User: The target is an SMI1/KNR4 family protein from Campylobacter: MTKNAIKDALKNRLGADIAGDFRVLKEHELVKFNDEAKFVFEGESEILREFYIFADTGTGDLWLVCLDDGKVAFYDHDAGYLCASNLVKFNLDMAGWLEIAEMFGKFETINEPNDEQKSKFKLAVNTMCPQILEIWSI

The starting minibinder is: MSIRAAVERAFREPARDFEAFEALVRRVFPDDPEAIEFLLAAGEEMGSYDAKQTYRYYRKFLRRRKR

Predicted starting complex, target first:
């Protein structure tokens, strides 16, 4: 994937708080984190040759996409510095990530979800990518 | 009432300082000392003590608790 294809995939969502842990970066944040990474992250981040940062959790953790295969990854900043061994990789492309983010956003509006609502949400997310709920449990 | 709703109600107005933040956290999570401990530690790093940031850090705590 190219940087322009990534920005195109996010075009109407830049800066959107889609769900609690699914915040799409604003355009200036995309520039800051990806094009000016040496000023933001400790040490040289060779990972940005292979990955592009497109979202965060609002608590310092990052969502990235692999430029080679278009699959998303997650970086918990408490795992260490930003490198490949500190990523969790998902079998999920960016379109799927946006759909999952929307599912989380809608589910989070339910004040006290009942068992049926929980089961429908879990099934929908797991059908797209079962790795997600292994970390984001309900 | 859900934890999200409880946080939104308690932090309807952002806490003005860490002491106020601690009092609200203890009120929202009276039976969860691990959540309190995590949130108070996170409070030293938070840019603001509003409902949105507090719930984001609580969600981060939940991700950690699973493992």
């Amino acid at each position: 994937m190219t940087k322009n294809a990534i920005k195109d995939a996010l075009k109407n969502r830049l800066g959107a708080d889609i769900a609690g842990d699914f915040r799409v970066l604003k355009e200036h944040e995309l520039v800051k984190f990806n094009d000016e990474a040496k000023f933001v992250f400790e040490g040289e981040s060779e990972i940005l040759r292979e990955f592009y940062i497109f979202a965060d959790t609002g608590t310092g953790d990052l969502w990235l996409v692999c430029l080679d295969d278009g699959k998303v990854a997650f970086y918990d900043h408490d795992a260490g510095y930003l490198c490949a061994s500190n990523l969790v990789k998902f079998n999920l492309d960016m379109a799927g990530w946006l759909e999952i983010a929307e599912m989380f956003g809608k589910f989070e509006t339910i004040n006290e979800p009942n068992d049926e609502q929980k089961s429908k949400f879990k099934l929908a997310v797991n059908t797209m990518c079962p790795q997600i709920l292994e970390i984001w449990s309900i | 009432m859900s934890i999200r709703a409880a946080v939104e109600r308690a932090f309807r107005e952002p806490a003005r300082d860490f002491e106020a933040f601690e009092a609200l956290v203890r009120r929202v999570f009276p039976d969860d000392p691990e959540a309190i401990e995590f949130l108070l530690a996170a409070g030293e790093e938070m840019g603001s003590y509003d409902a949105k940031q507090t719930y984001r850090y609580y969600r981060k705590f939940l991700r950690r608790r699973k493992r």

Where do they meet?

Advisor: The binder's fourth helix lays basic side chains across the target's acidic Asp17, Asp21, Asp61 and Asp78, beside its hydrophobic Ile135 and Trp136. The binder's N-terminal end lies near target Glu108 and Asn111. Every structure and outcome here is computed, not measured.

User: Take threonine in place of the binder's Ile3, which has no steady contact, and leucine in place of Arg59, which packs on target Gly20 and Asp21 and forms salt bridges with Asp21 and Glu108. Does this variant outperform the start?

Advisor: Yes, it is predicted to, and it becomes the parent sequence. Leu59 keeps the packing without the salt bridges, binder Tyr55 now meets target Glu108, and Thr3 makes no steady contact. Shape may matter more than charge at 59, though neither mutation is isolated.

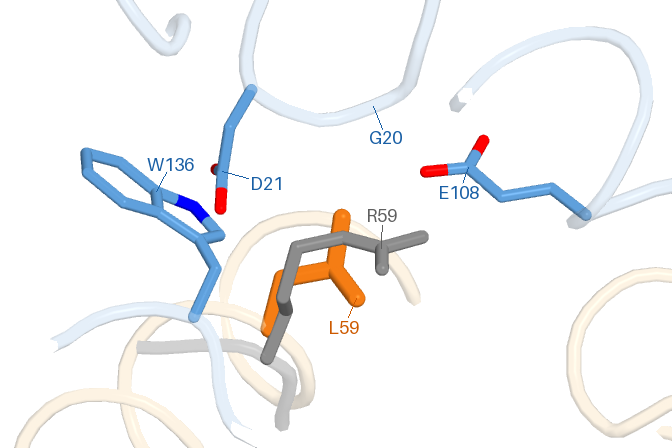
Leucine in place of Arg59 near target Gly20, Asp21, Glu108 and Trp136, with the old side chain gray, the new orange and target residues blue. Dashes in these pictures mark polar contacts in a single prediction; a bond that most other predictions lack is treated as absent in the text.

User: Does methionine in place of Leu59, which rests on target Gly20 and Asp21, leave binding intact?

Advisor: No, it impairs predicted binding. Met59 only grazes target Asp21, Glu108 and Trp136, and binder Lys60 loses salt bridges to Asp61 and Asp76. A flexible chain probably sits less snugly than branched leucine.

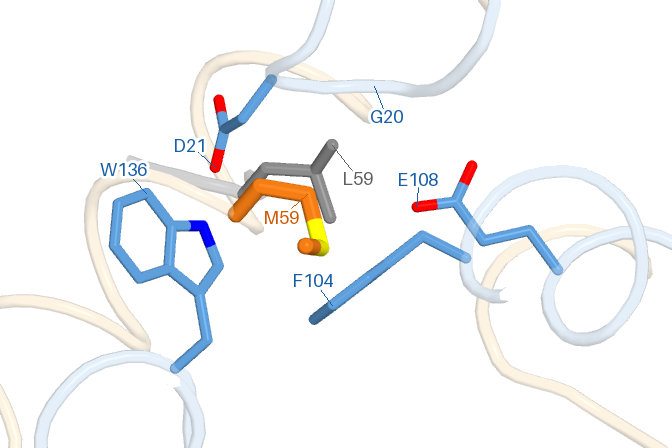
Methionine in place of Leu59, with target Gly20, Asp21 and Trp136.

User: Binder Tyr57 packs on target Thr59. Is tryptophan in its place an upgrade?

Advisor: Yes, a predicted upgrade, and it joins the parent sequence. Trp57 has the same partner; its broader ring may cover that threonine better, but the contacts alone don't explain the gain.

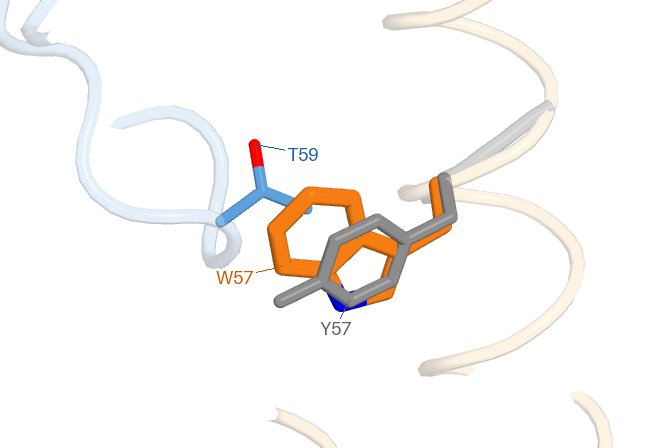
Tryptophan in place of Tyr57, with target Thr59.

User: Does lysine in place of Leu59, over target Gly20 and Asp21, preserve affinity?

Advisor: No, predicted affinity drops sharply. Lys59 gains a salt bridge to target Glu108 but leaves Gly20, and binder Tyr55 stops packing on Glu108. The charge apparently cannot repay the lost fit.

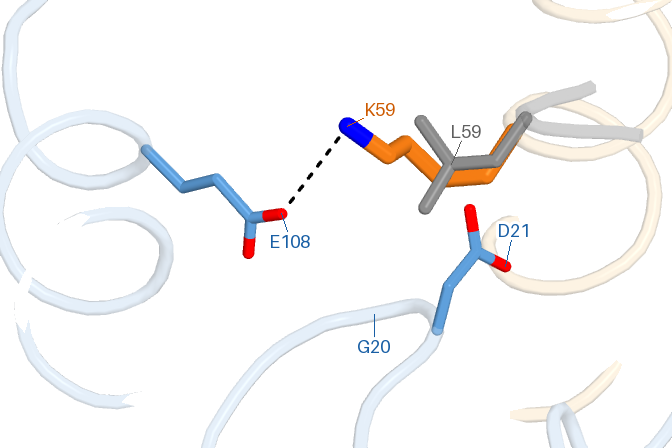
Lysine in place of Leu59, with target Gly20, Asp21 and Glu108.

User: Binder Tyr55 packs on target Glu108, and Lys60 pairs with target Asp61, Asp76 and Asp78. With glutamate in place of both, is binding predicted to be stronger?

Advisor: No, it appears far weaker, with no reliable pose. Both glutamates would face acidic residues, so repulsion is plausible, though their shares can't be separated.

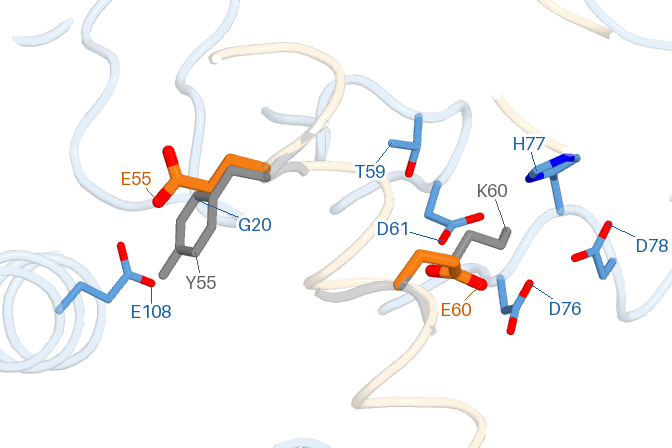
Glutamate in place of Tyr55 and Lys60, overlaid on the parent's pose, with target Asp61, Asp76, Asp78 and Glu108.

User: Before I order alanine in place of Tyr55 and arginine in place of Lys60, changing those same contacts, do they hurt binding?

Advisor: Yes, predicted binding suffers. Ala55 has no steady contact, while Arg60 keeps the salt bridges and adds a hydrogen bond to target His77. The missing ring, the bulkier arginine or both could be responsible.

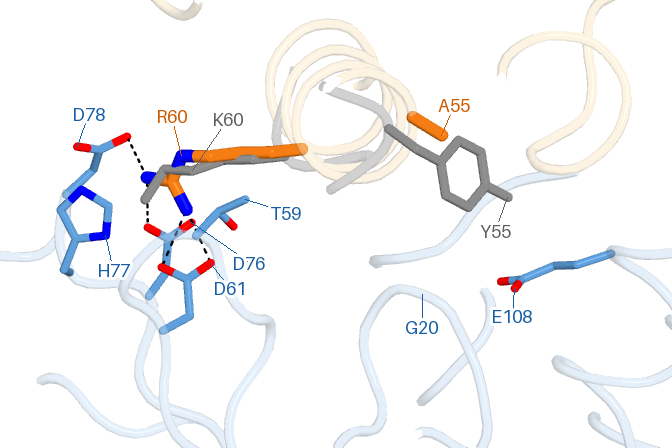
Alanine in place of Tyr55 and arginine in place of Lys60, with target Asp61, His77 and Glu108.

User: Binder Lys52 forms a salt bridge with target Asp17. Does arginine in its place outperform the parent sequence?

Advisor: No, predicted performance is on par, so lysine stays. Arg52 makes the same bridge, suggesting either positive side chain serves.

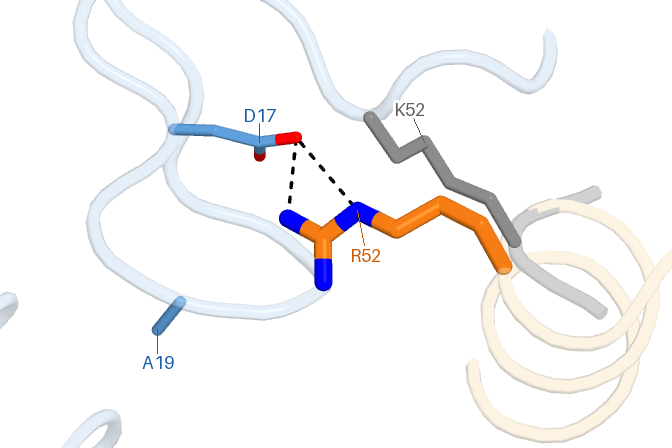
Arginine in place of Lys52, with target Asp17 and Ala19.

User: Now histidine in place of Tyr55, beside target Glu108, and tryptophan in place of Arg63, which pairs with target Asp21 and Asp61 and packs on Ile135 and Trp136. Is binding left intact?

Advisor: No, it is badly impaired in the prediction, and no dependable pose emerges. Tryptophan cannot supply arginine's charge, a likely cost, though His55 may contribute.

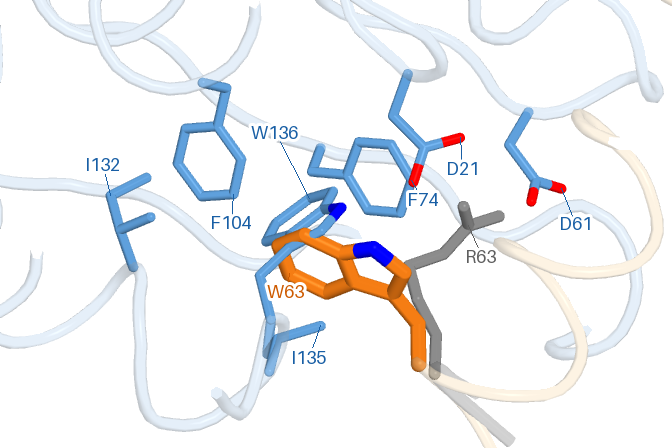
Tryptophan in place of Arg63, overlaid on the parent's pose, with target Asp21, Asp61, Ile135 and Trp136.

User: Is lysine in place of Arg64, which pairs with target Asp78, an upgrade?

Advisor: No, it's a predicted sideways move and isn't kept. Lys64 reaches target Asp76 as well as Asp78, so an extra salt bridge need not help.

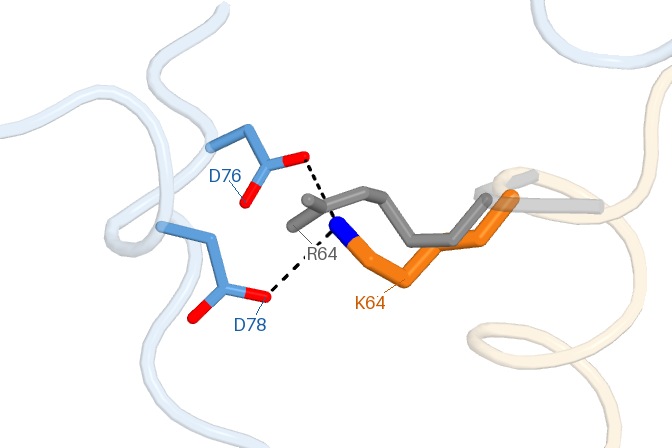
Lysine in place of Arg64, with target Asp76 and Asp78.

User: Does affinity survive aspartate in place of Leu59, on target Gly20 and Asp21, plus leucine in place of Arg64, the partner of target Asp78?

Advisor: No, predicted affinity falls steeply, and the placement becomes uncertain. Asp59 would put negative charge beside target Asp21, and Leu64 cannot hydrogen-bond to Asp78. Either could matter.

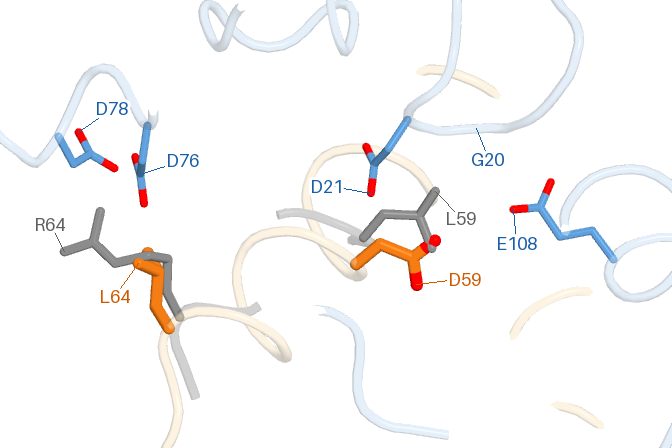
Aspartate in place of Leu59 and leucine in place of Arg64, with target Gly20, Asp21 and Asp78.

User: With arginine in place of both Lys52, which pairs with target Asp17, and Lys60, which pairs with Asp61, Asp76 and Asp78, is predicted binding stronger?

Advisor: No, it appears weaker. The bridges persist and Arg60 hydrogen-bonds to target His77, but binder Arg63 comes off target Ile135. Since Arg52 alone is neutral, suspicion falls on Arg60, whose larger tip may disturb its neighbor.

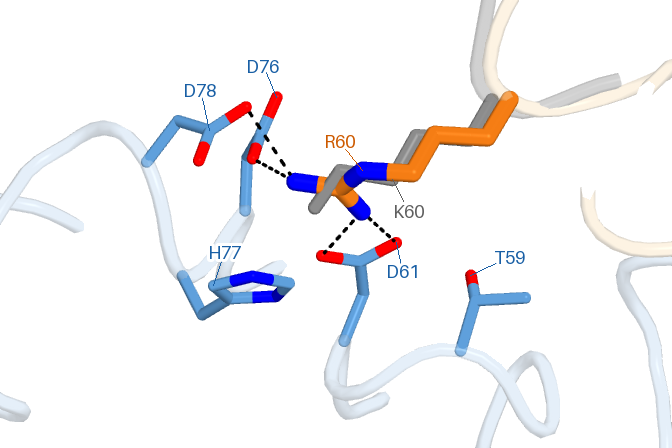
Arginine in place of Lys60, with target Asp61, Asp76, His77 and Asp78.

User: Before I order threonine in place of Ser2, whose backbone bonds to target Asn111, and asparagine in place of Arg63, which spans target Asp21, Asp61, Ile135 and Trp136, do they hurt?

Advisor: Yes, predicted binding suffers greatly, with no settled pose. Short, neutral asparagine probably cannot span those partners, although Thr2's effect isn't separated.

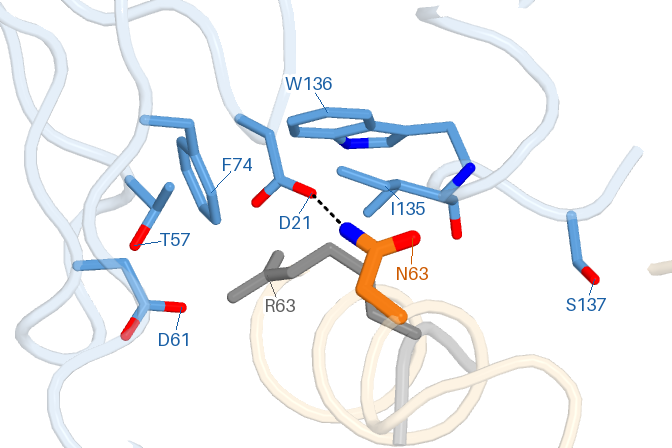
Asparagine in place of Arg63, with target Asp21, Asp61, Ile135 and Trp136.

User: What about tyrosine in place of Lys52, the partner of target Asp17, with tryptophan in place of Arg63, the partner of Asp21 and Asp61? Does that beat the parent sequence?

Advisor: No, it is predicted to underperform badly, without a trustworthy pose. Both mutations remove positive charges facing acids, which likely explains it.

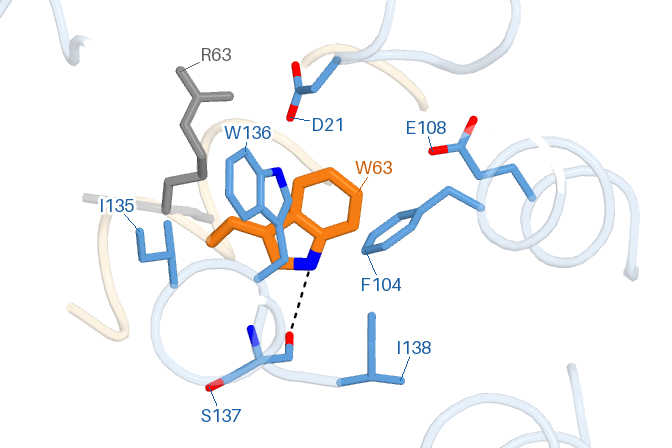
Tryptophan in place of Arg63, with target Asp21, Ile135 and Trp136.

User: Do methionine in place of Ser2, backbone-bonded to target Asn111, and asparagine in place of Arg64, paired with target Asp78, leave binding intact?

Advisor: Yes, they improve predicted binding, and both enter the parent sequence. Asn64 hydrogen-bonds to Asp78, so charge seems dispensable there. Met2 has no steady contact, but binder Met1 now packs on target Ile138, and Thr3 engages target Glu108 and Ile110. That resettling may help, though neither mutation can claim the credit alone.

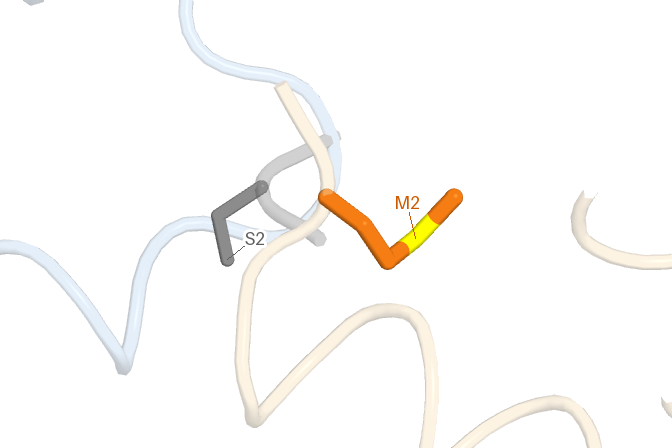
Methionine in place of Ser2, with the old binder overlaid on the new pose and no target residue near enough to draw.

User: Binder Leu62 packs on target Trp136, and Arg63 now touches target Thr59 and Phe74 besides its earlier partners. Is tryptophan in place of Leu62 with phenylalanine in place of Arg63 an upgrade?

Advisor: No, it's a large predicted downgrade, with no convincing pose. Phe63 offers packing but no salt bridges, and Trp62 may add crowding.

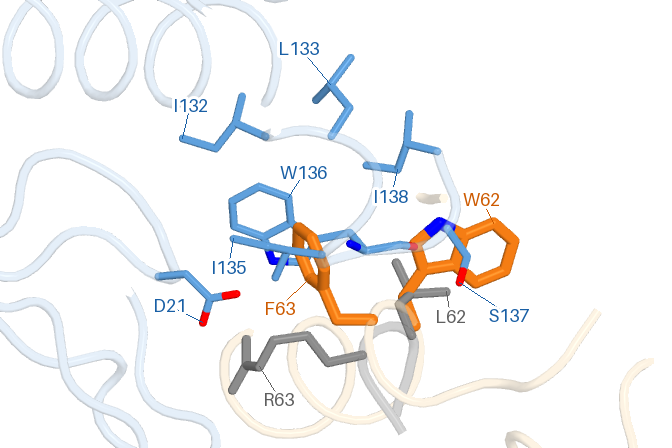
Tryptophan in place of Leu62 and phenylalanine in place of Arg63, overlaid on the parent's pose, with target Asp21, Ile135 and Trp136.

User: Does affinity hold with arginine in place of Trp57, on target Thr59, and methionine in place of Leu59, now on target Gly20, Asp21 and Trp136?

Advisor: No, predicted affinity drops heavily. Arg57 hardly reaches Thr59, and Met59 trades Gly20 and Trp136 for target Phe104. Methionine alone is already unfavorable there, and losing the ring probably compounds it.

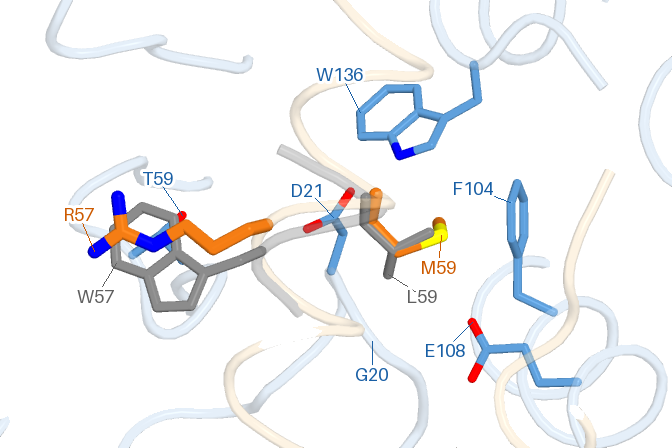
Arginine in place of Trp57 and methionine in place of Leu59, with target Gly20, Thr59, Phe104 and Trp136.

User: With glutamate in place of Lys52, paired with target Asp17, and serine in place of Lys60, paired with Asp61, Asp76 and Asp78, is predicted binding stronger?

Advisor: No, it appears much weaker. Glu52 sits near the like-charged Asp17, and Ser60 merely brushes target Thr59. Repulsion and lost salt bridges probably both contribute.

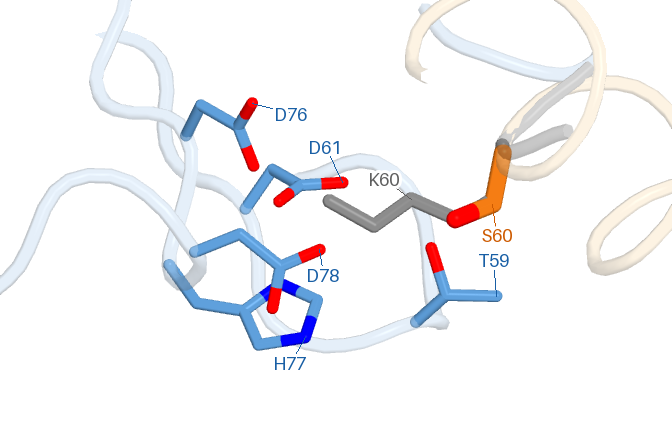
Serine in place of Lys60, with target Thr59, Asp61, Asp76 and Asp78.

User: Which design comes out best?

Advisor: The one carrying Met2, Thr3, Trp57, Leu59 and Asn64, which has a confidently modelled interface and is predicted to bind far better than the start: MMTRAAVERAFREPARDFEAFEALVRRVFPDDPEAIEFLLAAGEEMGSYDAKQTYRWYLKFLRNRKR

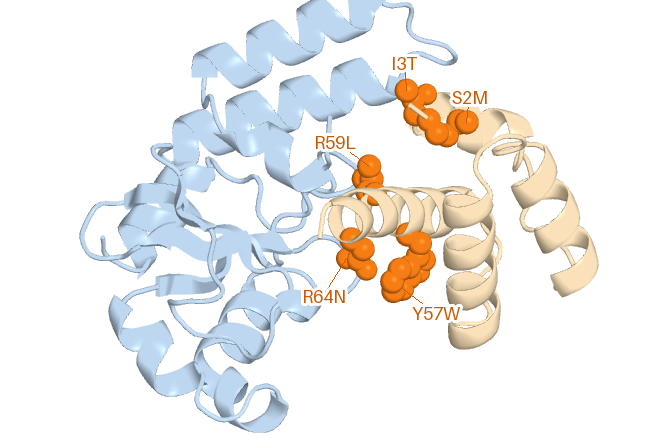
The final complex, with the target pale blue, the binder pale orange and side chains that differ from the start as orange spheres.

User: What does this target want from a binder?

Advisor: The predictions favor a helix mixing positive charge with close packing. They favor lysine at binder position 60 for target Asp61, Asp76 and Asp78, and lysine or arginine at 52 for Asp17. Arginine at 63 pairs with target Asp21 and Asp61 while packing on Ile135 and Trp136; every variant replacing it loses its pose, though each carries a second mutation.

For packing, they favor leucine at 59 over target Gly20 and Asp21, tryptophan at 57 on target Thr59 and, less certainly, tyrosine at 55 against target Glu108. Position 64 accepts a basic or neutral hydrogen-bond donor for target Asp78.

They disfavor acidic residues facing the target's carboxylates, methionine or lysine at 59, and probably arginine at 60, even when it adds a hydrogen bond.